The site on this bacterial DinB superfamily protein posed a problem of mixed chemistry: a largely helical surface where aliphatic and aromatic side chains lie among charged and hydrogen-bonding groups. A binder had to cover the nonpolar parts without leaving buried polar groups unpaired. All structures and binding outcomes here were predicted by computation, and none came from an assay.

Target sequence: MSVSAHLAKHIRAVHFGGNWTSINLKDLLFDVTWQEATTKVQNLNTILALTYHVSYYVTGVLEVFQNRPLEIRDKFSYNHPSISSGADWRHMLDTIYKNAETLAQHIEAIPESQIWEDFVDAKYGNYFSNINGIIEHTHYHLGQIAVIKKLLRTNNS

Starting design, an 88-residue helical minibinder: MTEEEFDRYQAEAGRLFLQFSGALGKFTYTEDDLREIADMFVPIQADLDKAAEYDKGEITDDEAKAYMDGVGRKFSELVDFMMLKHRQ

Structure prediction before any mutation:
């Protein structure tokens, strides 16, 4: 399996599953209500904020694959839209899942040598580091989302 | 920080993040232990936020490295706690 195919597999795995022990975004969130997603637990960001935050960086990298400028600004990474209905929440999730699959398709289609080329500019590192960084970043926040969900469900009696 | 040092930090963080998410997917934890895990994120996130000031030119390479070393140590402690406390 090429490095690009391996990276695409991992992007899909953190969003849709296919690893033996890890959690994934879609299975974690499928039964999370918009009320749960907007509920603050302890000193953590909400499930909504964390989900948007993960998707913000996926979208930013996808824009580059689609020949658009890299416009990631960390200060905007939690500027999620207002969510006040199940329909709003489901629409956001559907968009996130479509973008993740589109990114995976772009990644698996690139020439193997491009993986090691500068991502936009040398200061941003190469394609490998940016794609792998998204995967690692997603695992970190998936864990936080899972902890919040488990805590919300402890008190849902 | 050299590119090689940064790459090594990134690879080590990735391994720990995968262990963390994998444990939550595989194991069961009590409410008290989940609340402790949630509290342990606070100092980890604080160090990550401070390390991010490097990209704004607000801290030195040595300061950024110290914050990232703190992230690694604290996240290792979190993973160790989770491996000790799981119910399976």
């Amino acid at each position: 399996m090429s490095v690009s195919a391996h990276l695409a597999k991992h992007i899909r795995a953190v969003h849709f599953g296919g690893n033996w022990t890890s959690i994934n975004l879609k299975d974690l969130l499928f039964d999370v209500t918009w009320q749960e997603a907007t509920t603050k637990v302890q000193n953590l960001n909400t499930i909504l904020a964390l989900t948007y935050h993960v998707s913000y960086y996926v979208t930013g990298v996808l824009e580059v694959f689609q020949n658009r400028p890299l416009e990631i600004r960390d200060k905007f990474s939690y500027n999620h839209p207002s969510i006040s209905s199940g329909a709003d929440w489901r629409h956001m999730l559907d968009t996130i899942y479509k973008n993740a699959e589109t990114l995976a398709q772009h990644i698996e289609a690139i020439p193997e040598s491009q993986i090691w080329e500068d991502f936009v500019d040398a200061k941003y590192g190469n394609y490998f580091s940016n794609i792998n960084g998204i995967i690692e970043h997603t695992h970190y926040h998936l864990g936080q989302i899972a902890v919040i969900k488990k805590l919300l469900r402890t008190n849902n009696s | 920080m050299t590119e090689e040092e940064f790459d090594r930090y990134q690879a080590e963080a990735g391994r720990l993040f995968l262990q963390f998410s994998g444990a939550l997917g595989k194991f069961t934890y009590t409410e008290d232990d989940l609340r402790e895990i949630a509290d342990m994120f606070v100092p980890i996130q604080a160090d990550l936020d401070k390390a991010a000031e490097y990209d704004k030119g607000e801290i030195t390479d040595d300061e950024a490295k110290a914050y990232m070393d703190g992230v690694g140590r604290k996240f290792s402690e979190l993973v160790d706690f989770m491996m000790l406390k799981h119910r399976q």

Swapping leucine 18 to alanine, in the binder's first helix, made for an essentially unchanged binder in the prediction. Leu18 had rested against the target's His139, whereas alanine met the target's Trp20. The larger side chain seemed dispensable, but the start remained the working design.

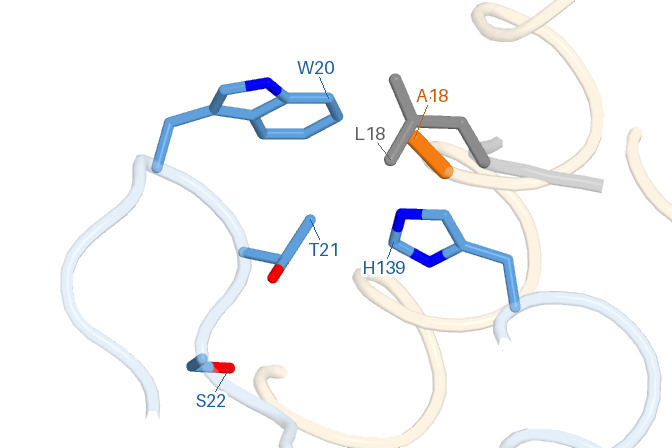
Leucine 18 to alanine, with the old side chain gray, the new one orange, and target residues including Trp20 and His139 blue. Only one of the repeated predictions is pictured each time, with dashes for its possible hydrogen bonds; the text counts only contacts that most of the models share.

Phenylalanine 20 to isoleucine with serine 21 to histidine: predicted binding deteriorated sharply versus the working design. In the first helix, Phe20 had covered the target's Gly143, while isoleucine found no lasting partner. Histidine hydrogen-bonded to the target's Ser22 and, like the serine, to its His139, but the binder shifted position. Either lost cover over the glycine or added bulk at 21 could have been responsible.

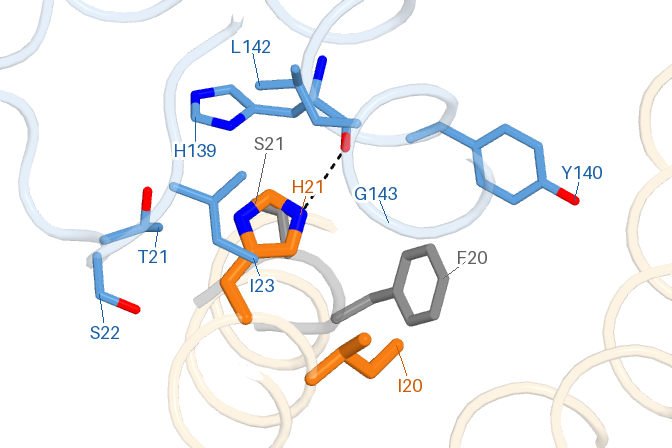
Phenylalanine 20 to isoleucine and serine 21 to histidine, near target Ser22, Ile23, His139 and Gly143.

With leucine 34 changed to glutamine, the modelled target was engaged far less well than by the working design. From the second helix, Leu34 had lain against the target's Lys150 and Leu151, and the variant could not be placed reliably. A polar amide probably suited those hydrocarbon surfaces poorly.

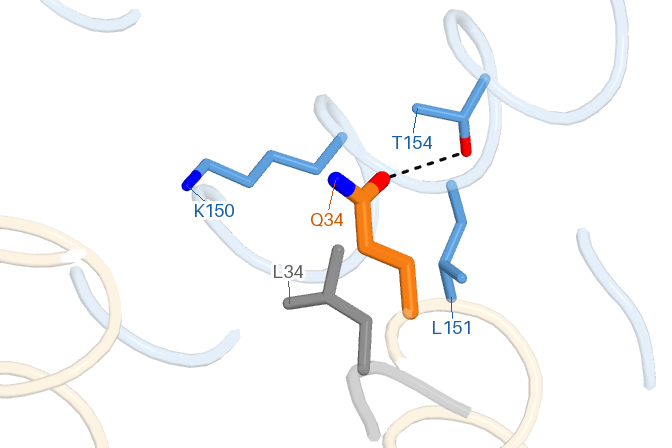
Leucine 34 to glutamine, with target Lys150, Leu151 and Thr154.

The variant taking phenylalanine 27 to valine had its predicted binding preserved. Both side chains only grazed the target's Lys150 from a binder loop, which suggested that the ring contributed little. The swap was not kept.

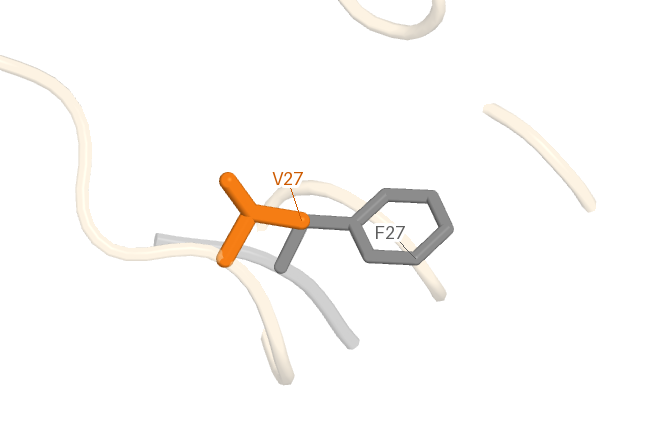
Phenylalanine 27 to valine, with no target residue near enough to draw.

Against the target, leucine 24 to isoleucine made for a better predicted binder, and this became the working design. Both first-helix residues touched the target's Gly143, Ala146, Val147 and Lys150, though a backbone hydrogen bond to that lysine disappeared. The binder's Phe20 gained target Val147, and packing against target His139 passed from the binder's Phe17 to its Ser21. Branching closer to the backbone may have let the helices fit more snugly.

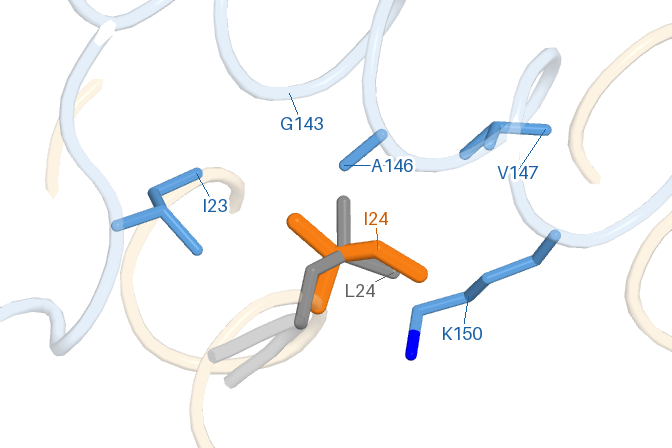
Leucine 24 to isoleucine, among target Gly143, Ala146, Val147 and Lys150.

Lysine 56 to aspartate: computed binding held steady. Neither residue kept up any contact with the target from the second helix, which probably explained why reversing the charge mattered so little. Lysine stayed.

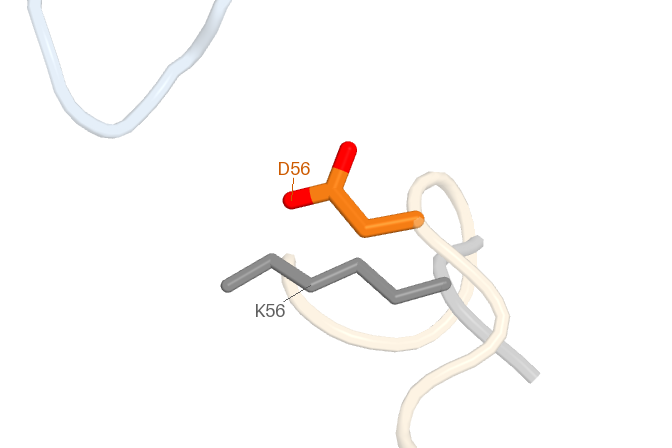
Lysine 56 to aspartate, with no target residue within drawing range.

With phenylalanine 20 swapped to asparagine and leucine 34 to lysine, predicted engagement fell far below that of the working design. The old residues had covered the target's Gly143 and Val147, and its Lys150 and Leu151, respectively. No dependable arrangement emerged for the variant. Both swaps put polar groups at nonpolar contacts, and the new lysine may also have repelled target Lys150, but their effects could not be separated.

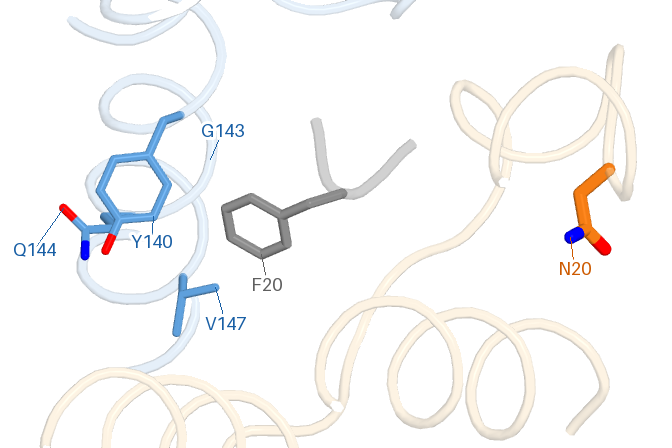
Phenylalanine 20 to asparagine, overlaid on the earlier design's pose, with target Tyr140, Gly143, Gln144 and Val147.

Changing arginine 35 to histidine left expected binding about the same. Histidine reproduced the second-helix arginine's hydrogen bonds to target Gln42 and its packing against target Gln42 and Leu151. Those contacts apparently did not need a long, charged side chain. Arginine was retained.

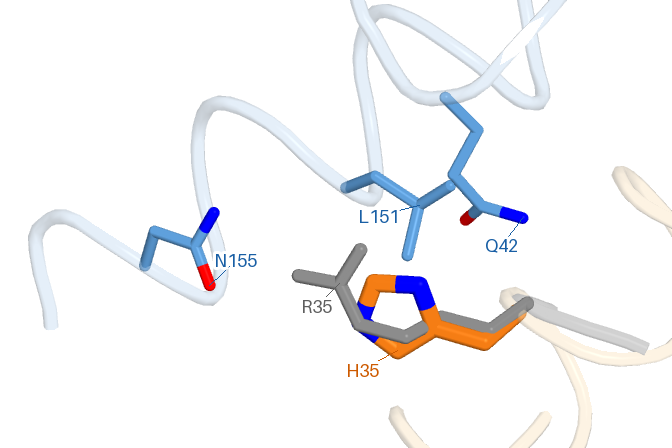
Arginine 35 to histidine, beside target Gln42, Leu151 and Asn155.

Glycine 14 to arginine together with leucine 48 to tyrosine made for a worse binder in the model. Gly14, in the first helix, had scarcely reached target Glu136; arginine formed a salt bridge with it and a hydrogen bond to target Asn132. Tyrosine kept the leucine's contact with target Tyr140. Elsewhere, the binder's Leu18 and Ser21 lost their packing against target His139, and its Phe41 left target Leu44. The new polar bonds may not have repaid that loss, though neither swap was tested alone.

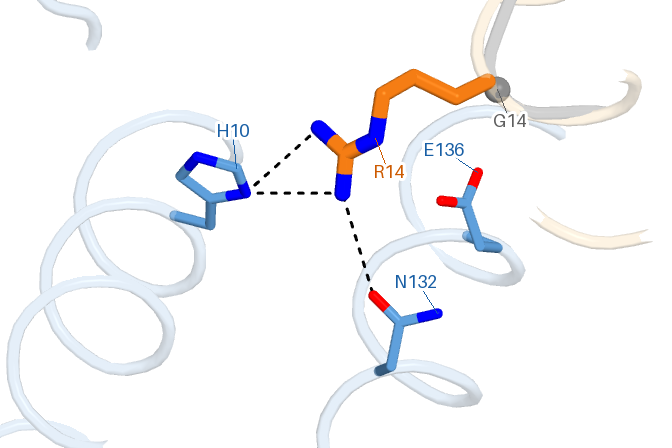
Glycine 14 to arginine, with the old binder overlaid on the new pose, near target His10, Asn132 and Glu136.

Isoleucine 44 to methionine: predicted binding deteriorated. Methionine reached from the second helix onto target Tyr140, which isoleucine had only brushed, while the binder's Phe20 lost target Val147. With other contacts also gained, the interface offered no clear explanation for the decline.

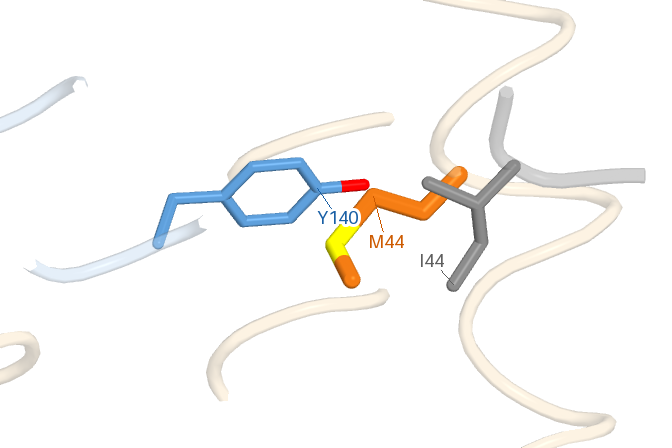
Isoleucine 44 to methionine, next to target Tyr140.

With isoleucine 37 changed to tyrosine and glutamine 45 to isoleucine, modelled engagement was much poorer. In the second helix, Ile37 had lightly touched target Val147, and Gln45 had hydrogen-bonded to target Tyr140. The variant's placement was uncertain, so crowding by the new ring and loss of the hydrogen-bonding amide remained only plausible causes.

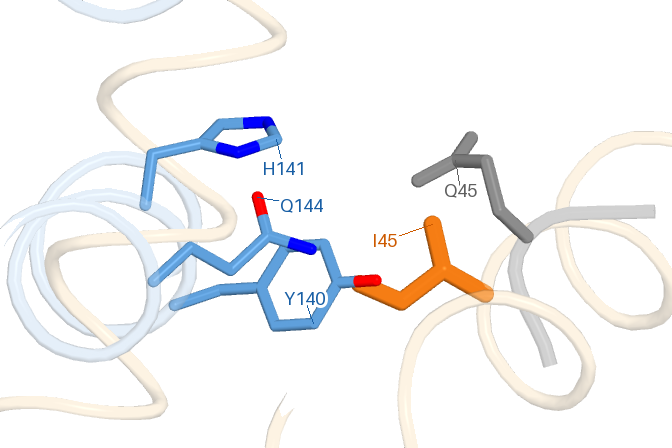
Glutamine 45 to isoleucine, overlaid on the earlier design's pose, with target Tyr140, His141 and Gln144.

The variant combining alanine 13 to phenylalanine and phenylalanine 17 to alanine had enhanced predicted binding. Ala13 had lacked a stable partner, but the new ring lay against target Glu136 and Tyr140, as Phe17 had done from one helical turn away. Ala17 fitted against target His139 and Tyr140, and the binder's Gln10 and Ser21 gained hydrogen bonds to target Ser129 and His139, respectively. Moving the ring may have seated the first helix better, although the credit belonged to the pair. Both swaps joined Ile24 in the working design.

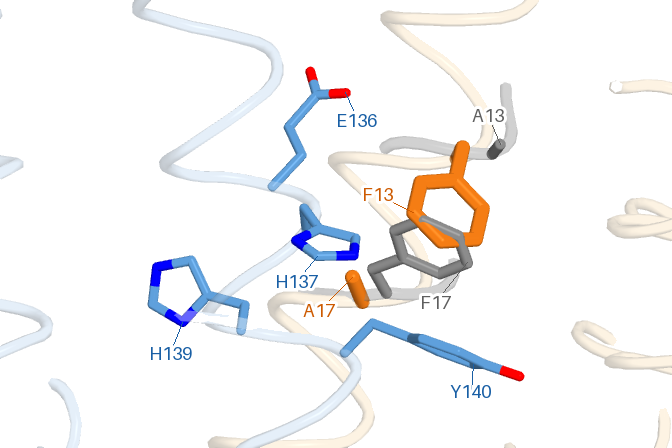
Alanine 13 to phenylalanine and phenylalanine 17 to alanine, with target Glu136, His137, His139 and Tyr140.

Against the target, isoleucine 44 to serine with phenylalanine 75 to tryptophan made for a far worse predicted binder. In the working design, both Ile44 and the third helix's Phe75 now leaned on target Tyr140. Tryptophan kept that contact, but serine did not, and the binder's Phe13 lost it too. A smaller polar residue and a larger ring probably disturbed the nonpolar cluster around the tyrosine, in unknown shares.

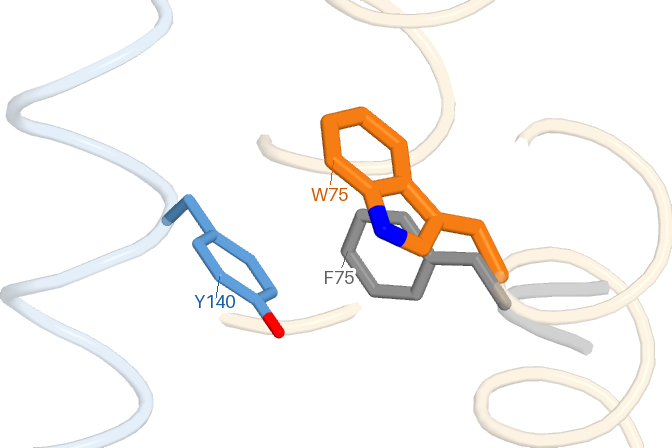
Phenylalanine 75 to tryptophan, beside target Tyr140.

Isoleucine 44 to glutamate with glutamine 45 to glycine: computed binding declined versus the working design. Glutamate lay against the target's Asn45 instead of its Tyr140, and glycine gave up the hydrogen bond to that tyrosine. These losses were a likely cause, and glycine can also loosen a helix.

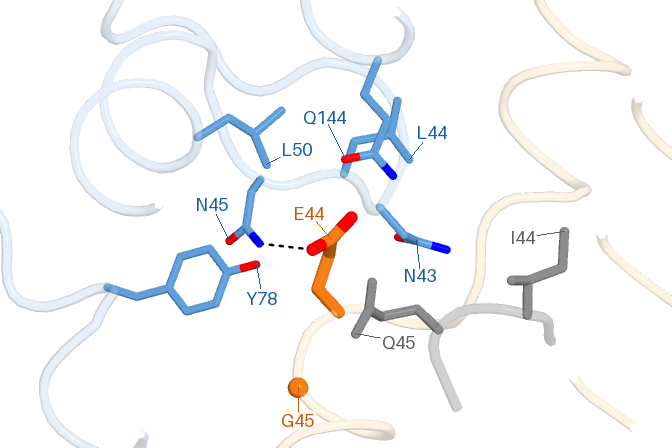
Isoleucine 44 to glutamate and glutamine 45 to glycine, with the old binder overlaid on the new pose, near target Leu44, Asn45 and Gln144.

With glutamate 3 swapped to serine, the target was predicted to be engaged about as well as before. Glu3, early in the first helix, had just skimmed target Asn126, and serine made no persistent contact. The position appeared peripheral, and the swap was set aside.

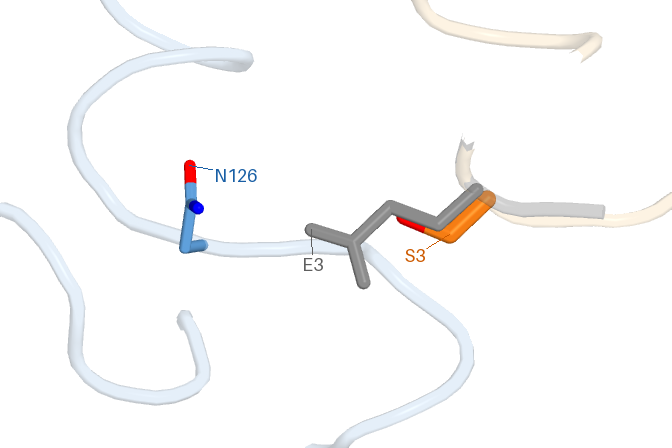
Glutamate 3 to serine, near target Asn126.

The best design overall carried leucine 24 to isoleucine, alanine 13 to phenylalanine and phenylalanine 17 to alanine. It was predicted to bind far better than the start, with a confidently modelled interface.

Final sequence: MTEEEFDRYQAEFGRLALQFSGAIGKFTYTEDDLREIADMFVPIQADLDKAAEYDKGEITDDEAKAYMDGVGRKFSELVDFMMLKHRQ

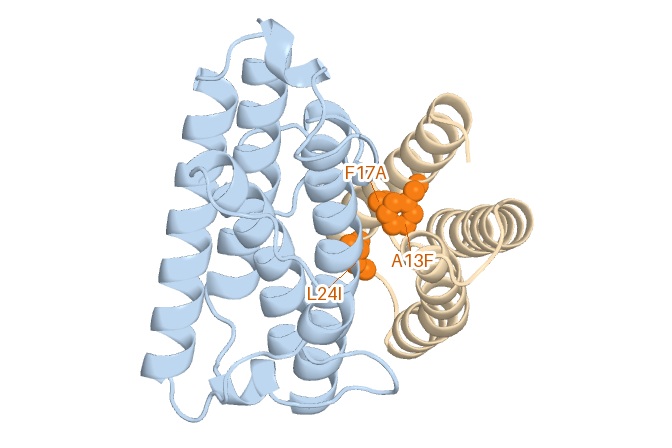
The whole final complex, with the target pale blue, the binder pale orange and the side chains that differ from the start as orange spheres.

The predictions favored nonpolar cover along the target helix running from Glu136 to Leu151. On the binder, that meant a ring at 13 paired with a small residue at 17, phenylalanine at 20, isoleucine over leucine at 24, and leucine at 34. The binder's Phe41, Ile44, Leu48 and Phe75 joined its Phe13 around target Tyr140. Hydrogen bonds accompanied this packing, from binder Gln45 to that tyrosine, from binder Ser21 to target His139, and from binder position 35, where arginine and histidine served alike, to target Gln42.

The swaps tried at binder positions 3, 18, 27 and 56 made little predicted difference. The models disfavored glutamine at 34 and methionine at 44 on their own. On the less direct evidence of paired swaps, they also argued against removing the ring at 20 or the amide at 45, placing polar residues at 44, and adding bulk at 14, 21, 37, 48 or 75, even where a new salt bridge resulted.